The target is a heavy-metal-associated domain-containing protein from Comamonadaceae.

Target sequence: MKHPLTVTGMTCGHCEKSVTRTVLRWDPQAQVHIDRAHNRVDVDTDKDITPLLALIATEGYPTTQATA

Starting nanobody binder, numbered sequentially along its chain: QVQLVESGGGSVQAGGSLRLSCAASGSTSSIRTMGWFRQAPGKEREGVAALPRLVDTTYYANSVKGRFTVSLDNAKNTVYLQMNSLKPEDTALYYCAASKRYIGGNIRTSSIDYWGQGTQVTVSA

In silico complex, binder last:
């Protein structure tokens, strides 16, 4: 299931790597698309997304679930 | 637009080795994952191996683990598939594939944005 997230603070070259690594460690079967210009990260996963929001935020990227 | 060009296919006897290469050109900065699929006659195209950029993860289909190795040369935008201990059931048309998404697990054709033309690998008993 695809979950759109609003992820702010992705202003550096390492931000995409850090966010992506966090998601894939949490769910190795996930797929991630990042659009930094719009503060959007789309996560395709079958797991409950709620713990992921906290994990991304802990890395320094405030995160909320967006509506489709 | 991205173009993918495969090379290195051919015929070998069982137990042999082949190395496939796939060079990407064009708008390659949009690519986030490169990998390989294969399609045997009468079967659906299946994911073989995939390597997302920027992260240290690699996917292999269970049927090729321990025998196949995928690697990426970022400077050349080239993905390789080293195939060792080849078996007759590895005979297939092998496709290079690229996605704009980071894919860490089992890759599906629906996740792929760009395909190569395919290169034939034939393994004789």

All structures and binding outcomes described here are computed predictions, and none comes from an experiment.

## Variant 1: position 32

Changing the binder's arginine 32 to phenylalanine seems, by prediction, to diminish affinity sharply. Arg32, in CDR1, forms a salt bridge with Glu16 on the target's helix. An uncharged ring cannot replace that pairing, and the variant has no reliably modelled position on the target. The starting sequence remains the working design.

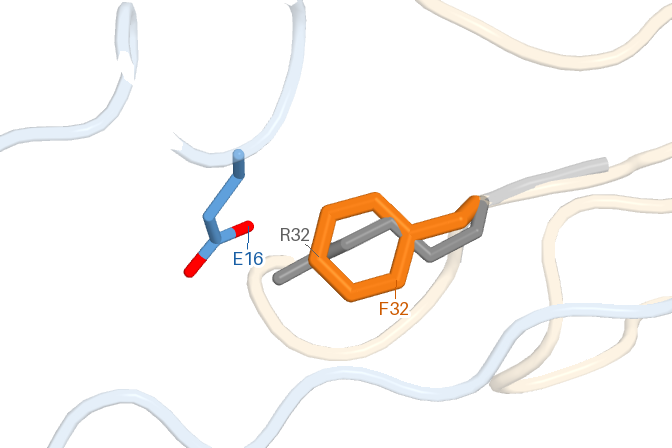
Arginine 32 to phenylalanine near target Glu16, with the old side chain gray, the new one orange and the target blue. These views use one predicted model apiece and draw its polar contacts as dashes; the text counts only contacts that most of the models share.

## Variant 2: position 32

The predicted effect of arginine 32 to tyrosine on binding, judged against the working design, is a large reduction. Tyrosine could offer target Glu16 a hydrogen bond, yet no dependable complex emerges. Both aromatic replacements lack arginine's charge and flexible reach, which are probably what this site needs.

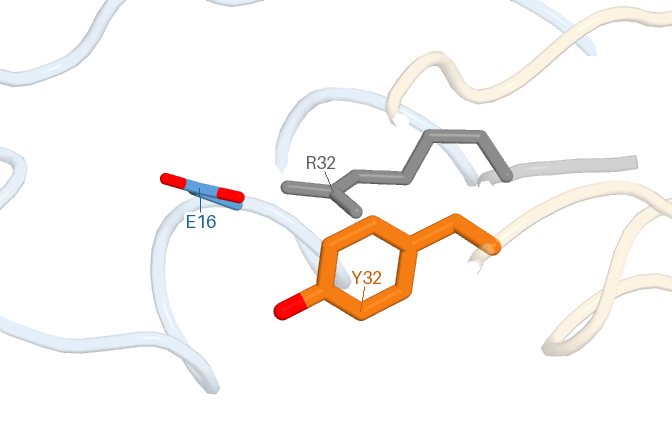
Arginine 32 to tyrosine, with target Glu16.

## Variant 3: position 111

Consider serine 111 to threonine, in CDR3. Relative to the working design, predicted affinity is lowered. Ser111 hydrogen-bonds to Gln31 on a target strand. Threonine keeps the hydroxyl but adds a methyl group that may crowd it, although the modelled arrangement is too uncertain to confirm this.

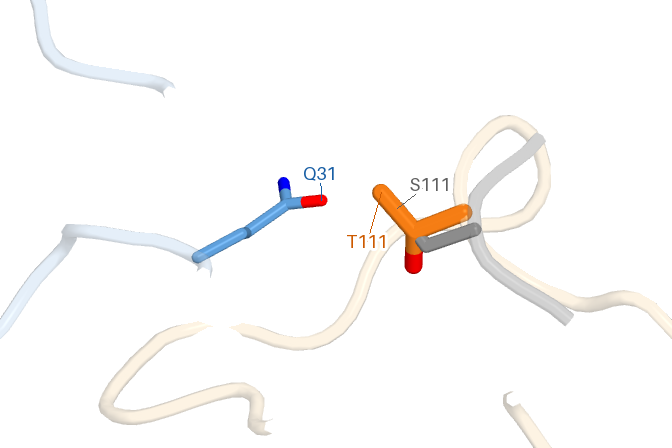
Serine 111 to threonine, with target Gln31.

## Variant 4: position 111

Changing serine 111 to asparagine seems to diminish computed affinity. The amide hydrogen-bonds to target Gln31 just as serine does, so the contacts do not explain the loss. Serine's small size may matter as well as its polarity.

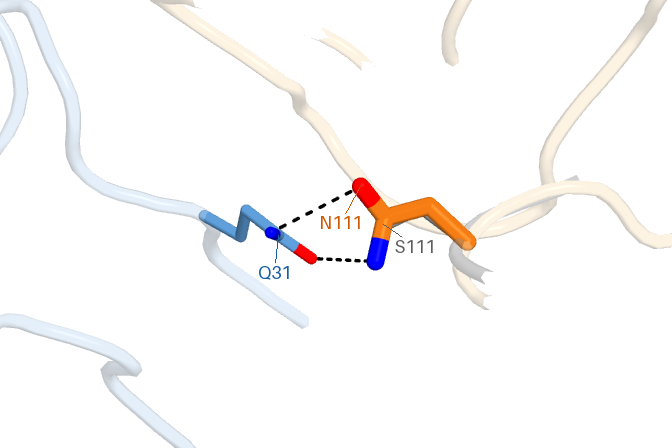
Serine 111 to asparagine, beside target Gln31.

## Variant 5: position 104

The effect of glycine 104 to methionine on predicted binding is a large reduction. Gly104, in CDR3, lies lightly against target Leu24, Pro28 and Ala30. Methionine might seem suited to these nonpolar neighbors, but the variant cannot be placed with confidence. The loop may depend on backbone angles that glycine adopts most easily.

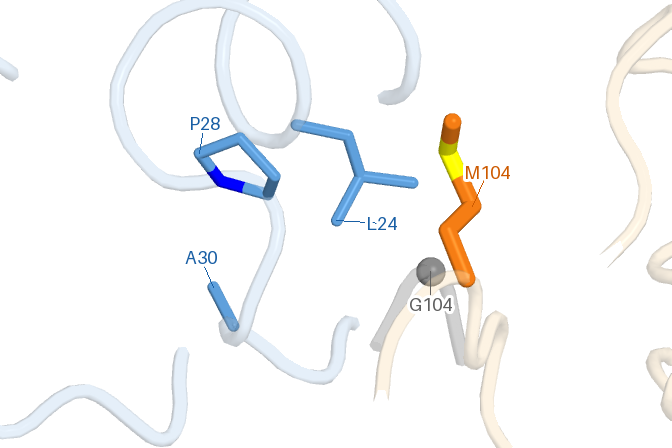
Glycine 104 to methionine, with target Leu24, Pro28 and Ala30.

## Variant 6: position 54

Consider leucine 54 to arginine, in CDR2. The binder's predicted affinity is lowered. Leu54 rests against target Lys17, whose long hydrocarbon stem suits a nonpolar partner. Arginine would bring a positive charge close to the lysine's own, a plausible cause, though the new binding geometry is unresolved.

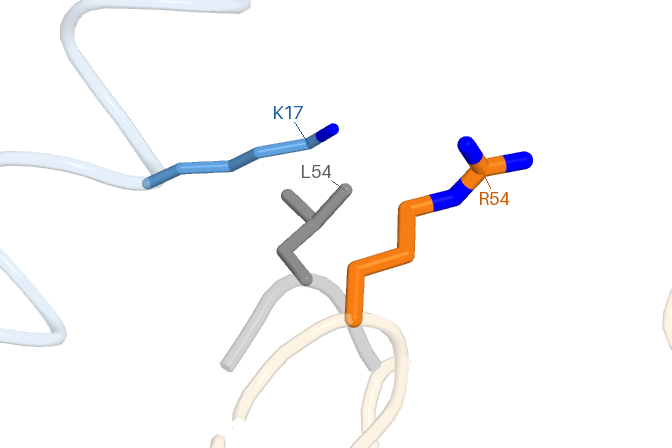
Leucine 54 to arginine, with target Lys17.

## Variant 7: positions 54 and 111

Combining leucine 54 to arginine with serine 111 to tyrosine seems to diminish predicted affinity greatly. The original residues contact target Lys17 and Gln31, respectively, and the pair of replacements yields no trustworthy complex. The loss exceeds that of Arg54 alone, suggesting that Tyr111 adds a penalty, consistent with a preference for a small residue there.

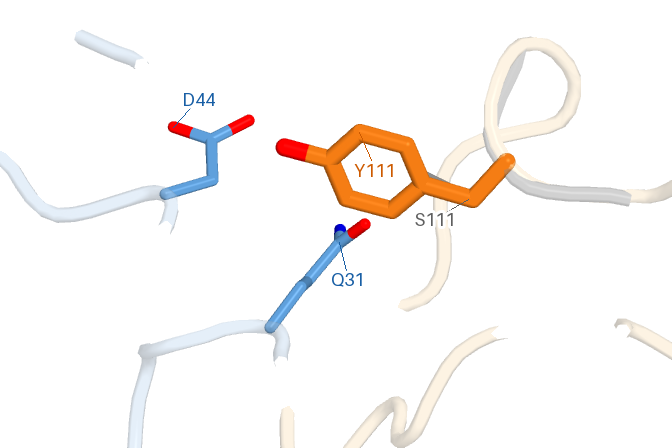
Serine 111 to tyrosine, laid onto the earlier design's pose, with target Gln31 and Asp44.

## Variant 8: position 102

The computed effect of tyrosine 102 to tryptophan on binding is a large reduction. Tyr102, in CDR3, bridges the target's helix and strand: it hydrogen-bonds to Glu16, lies against Glu16, Thr20 and Val32, and pairs its backbone with that of Val32. With tryptophan the placement becomes unreliable, perhaps because the double ring is too broad for this space.

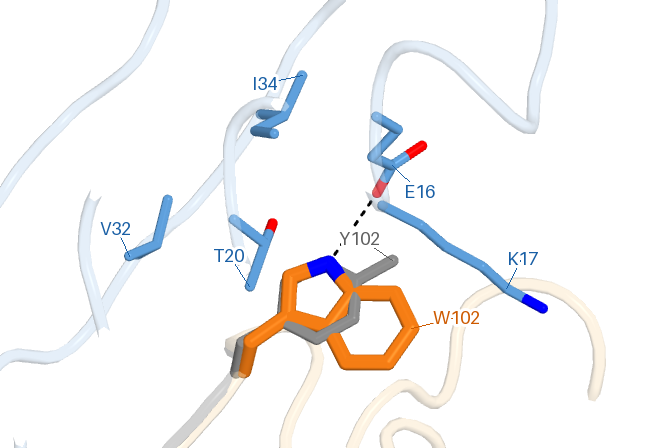
Tyrosine 102 to tryptophan, with target Glu16, Lys17, Thr20, Val32 and Ile34.

## Variant 9: position 105

Consider glycine 105 to serine, in CDR3. Relative to the working design, predicted affinity is raised. Serine preserves glycine's backbone hydrogen bond with target Pro28 and adds a bond from its hydroxyl to the same residue's backbone. That extra link plausibly outweighs the loss of a hydrogen bond between the backbone of binder Asn106 and target Gln29. This variant becomes the working design.

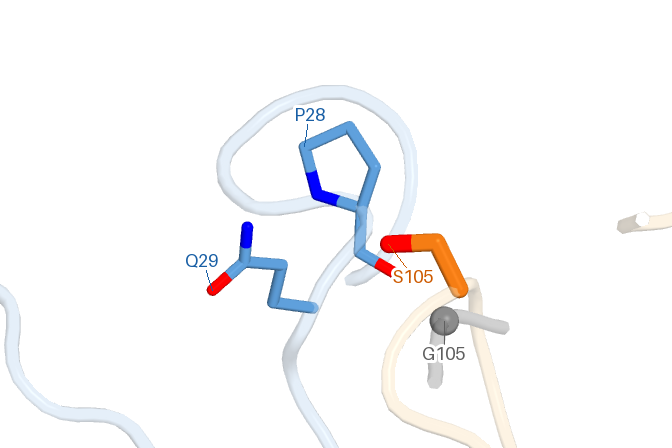
Glycine 105 to serine, with target Pro28 and Gln29.

## Variant 10: position 102

With Ser105 in place, tyrosine 102 to tryptophan again seems to diminish predicted affinity sharply. Tyrosine still bonds to target Glu16 and the Val32 backbone while nestling against Thr20 and Val32, whereas tryptophan gives no credible arrangement. The change further along the loop apparently does nothing to accommodate the larger ring.

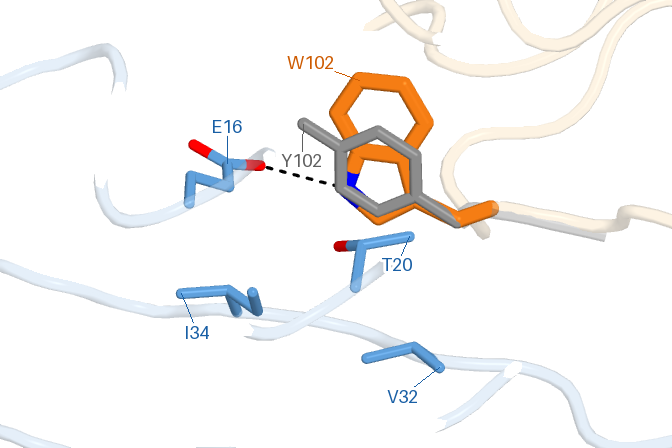
Tyrosine 102 to tryptophan, with target Glu16, Thr20, Val32 and Ile34.

## Variant 11: positions 52 and 112

The predicted effect of proline 52 to leucine together with isoleucine 112 to phenylalanine is an improvement. Neither original residue touches the target consistently. Leu52, in CDR2, now grazes target Leu24, while Phe112, in CDR3, still makes no lasting contact.

Other binder residues shift. Val55 gains contact with target Lys17, and Arg101 settles against target Val32 and His33. Leu54 loosens from target Lys17, Ile103 ceases to press against target Gln31, and the Asn106 backbone loses a hydrogen bond to that glutamine. The benefit may come from reseating the loops, but it cannot be assigned to either substitution. Both enter the working design.

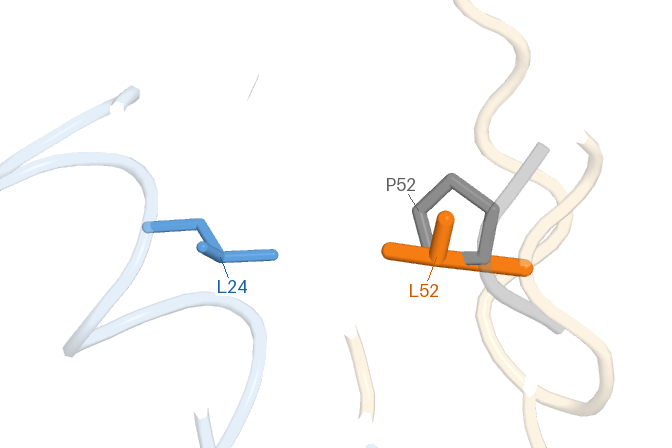
Proline 52 to leucine, with target Leu24.

## Variant 12: position 102

Consider tyrosine 102 to lysine. Predicted affinity is greatly lowered. Lysine could in principle pair with target Glu16, but no well-defined complex results. A thin, charged chain is probably a poor substitute for the flat ring lying against target Glu16, Thr20 and Val32.

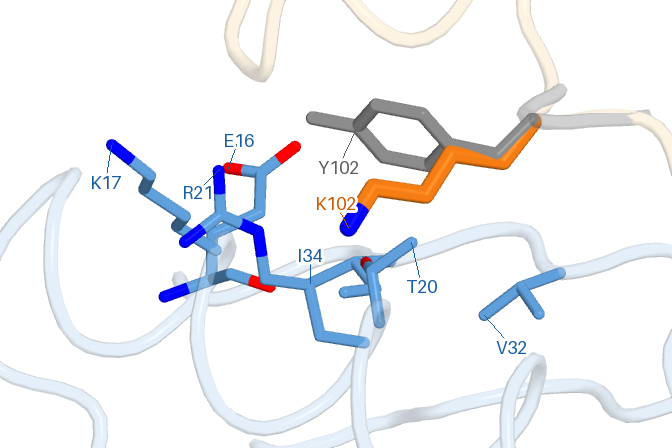
Tyrosine 102 to lysine, laid onto the earlier design's pose, with target Glu16, Lys17, Thr20, Arg21, Val32 and Ile34.

## Variant 13: positions 54 and 106

Changing leucine 54 to glycine and asparagine 106 to alanine seems to diminish computed affinity. Leu54 only brushes target Glu16 and Lys17, and Gly54 instead makes a backbone hydrogen bond to Lys17. In CDR3, Ala106 gives up asparagine's contact with target Gln29. The new bond apparently does not make up for the trimmed side chains, though either substitution could be responsible.

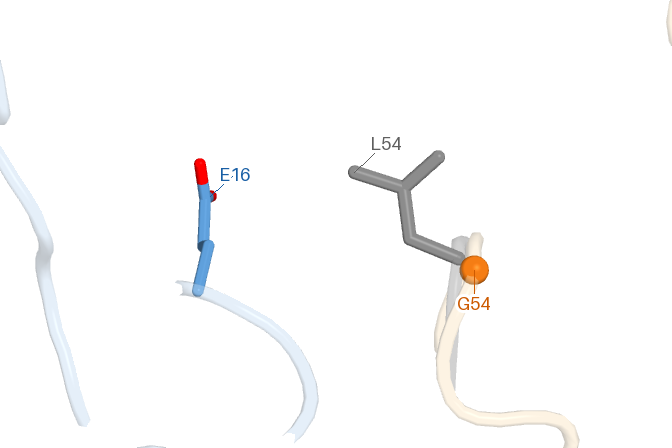
Leucine 54 to glycine, with target Glu16.

## Variant 14: position 102

The predicted effect of tyrosine 102 to phenylalanine, judged against the working design, is about neutral. The hydrogen bond to target Glu16 disappears, but the ring still meets Glu16, Thr20 and Val32, and the backbone pairing with Val32 survives. Binder Leu54 also gains firmer contact with target Glu16. Set beside the tryptophan and lysine variants, this suggests that ring shape matters more than the hydroxyl. The working design keeps tyrosine.

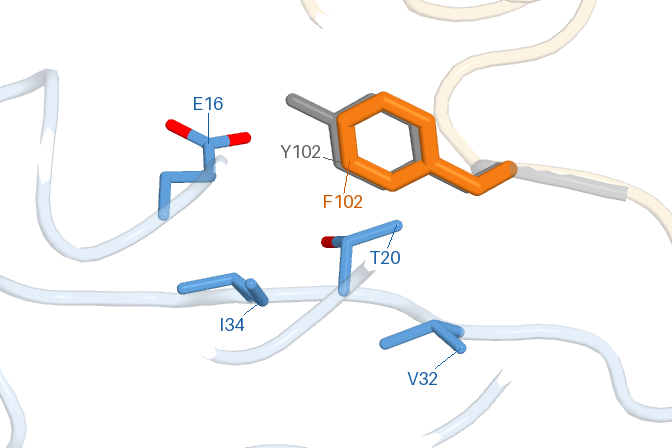
Tyrosine 102 to phenylalanine, with target Glu16, Thr20, Val32 and Ile34.

## Variant 15: position 54

Consider leucine 54 to isoleucine. The binder's predicted affinity is raised. Both isomers make only glancing contact with target Glu16 and Lys17, so the contacts leave the gain unexplained. Branching closer to the backbone may steady CDR2 while keeping the position nonpolar. Ile54 joins the working design.

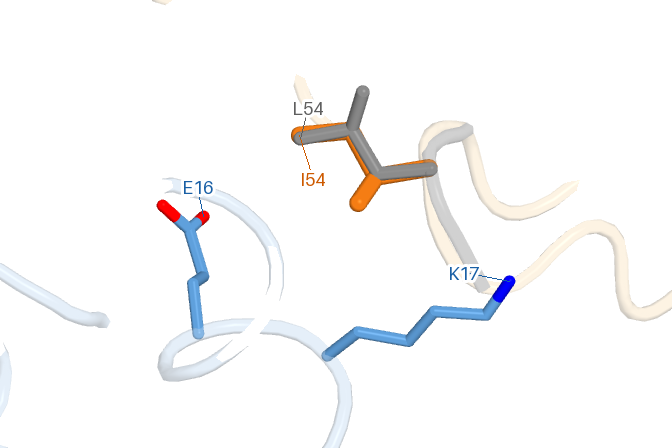
Leucine 54 to isoleucine, with target Glu16 and Lys17.

## Variant 16: positions 101 and 104

Pairing arginine 101 to aspartate with glycine 104 to arginine seems to diminish predicted affinity. Arg101, in CDR3, hydrogen-bonds to target Gln31 and lies along Val32 and His33. Asp101 touches all three and bonds to both Gln31 and His33. Arg104 loses glycine's backbone bond with target Ala30, instead bonding to the Leu24 backbone and leaning on Leu24 and Pro28.

Binder Tyr102 and Ile103 gain contacts with target Ile34 and Gln31, respectively, and the Ser105 hydroxyl gains a bond to the target's Pro28 backbone. These additions do not bring a better result. Losing Gly104 may be costly, as the methionine variant suggests, but the two substitutions cannot be separated here.

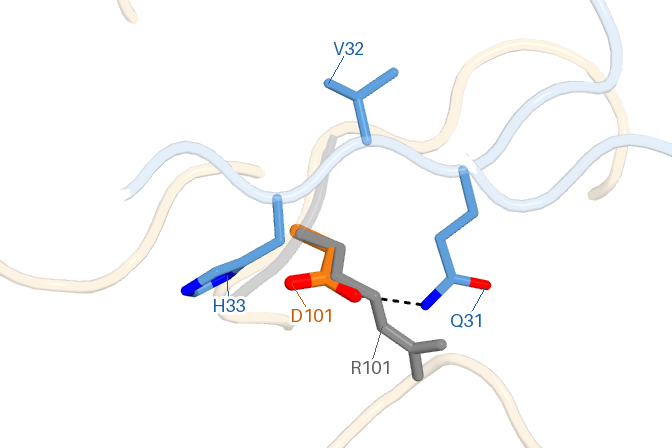
Arginine 101 to aspartate, with target Gln31, Val32 and His33.

## Variant 17: positions 101 and 105

The predicted effect of arginine 101 to glutamine together with serine 105 to tryptophan is a large reduction. Gln101 merely skims target Gln31, Val32 and His33, without arginine's hydrogen bond. Trp105 retains the backbone bond with target Pro28 and spreads over Pro28 and Gln29, while binder Ile103 gains contact with target Gln31. A weaker hold on the strand, added bulk at the loop, or both may be responsible.

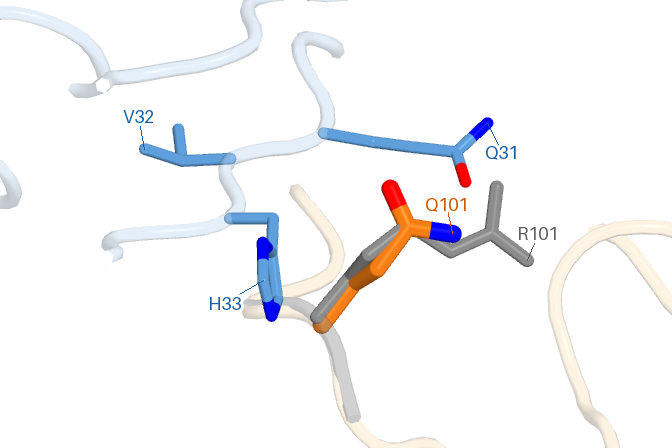
Arginine 101 to glutamine, with target Gln31, Val32 and His33.

## What the predictions favor

The best design overall is variant 15, which carries Leu52, Ile54, Ser105 and Phe112. It is predicted to bind far better than the starting nanobody, through a confidently modelled interface.

Final sequence: QVQLVESGGGSVQAGGSLRLSCAASGSTSSIRTMGWFRQAPGKEREGVAALLRIVDTTYYANSVKGRFTVSLDNAKNTVYLQMNSLKPEDTALYYCAASKRYIGSNIRTSSFDYWGQGTQVTVSA

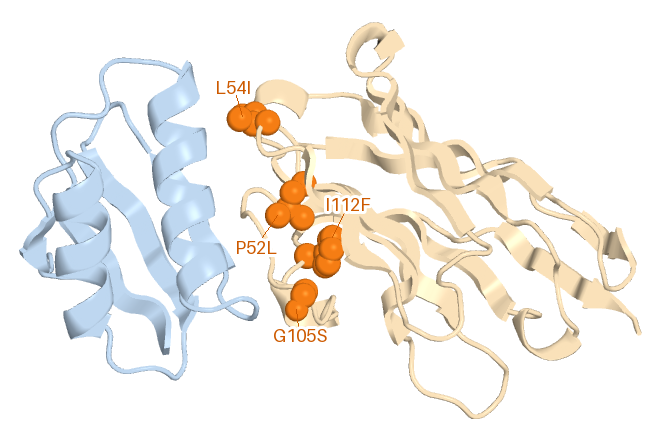
The whole final complex, with the target pale blue, the binder pale orange and the side chains that differ from the start as orange spheres.

Along the target's helix, the predictions favor arginine at binder position 32, paired with Glu16, and nonpolar side chains in CDR2. Binder Val55 covers target Lys17, Thr20 and Arg21, and isoleucine is the best residue tried at binder position 54. Between helix and strand, binder position 102 calls for a single aromatic ring, tyrosine or phenylalanine, with its backbone bonded to target Val32.

Along the strand and adjoining loop, the predictions favor hydrogen bonds, many involving backbone. Binder Arg101 and Ser111 both engage target Gln31, while binder Gly104, Ser105 and Arg108 bond to the backbones of target Ala30, Pro28 and Gln29, respectively. Binder Leu52 and Phe112 are supported only as a pair.

The substitutions to avoid in the binder are aromatic rings at 32, arginine at 54, tryptophan or lysine at 102, a long side chain at 104, and residues larger than serine at 111. Replacements of Arg101 fare poorly too, though only in combination with other changes. On this surface, extra contacts alone do not ensure better predicted binding.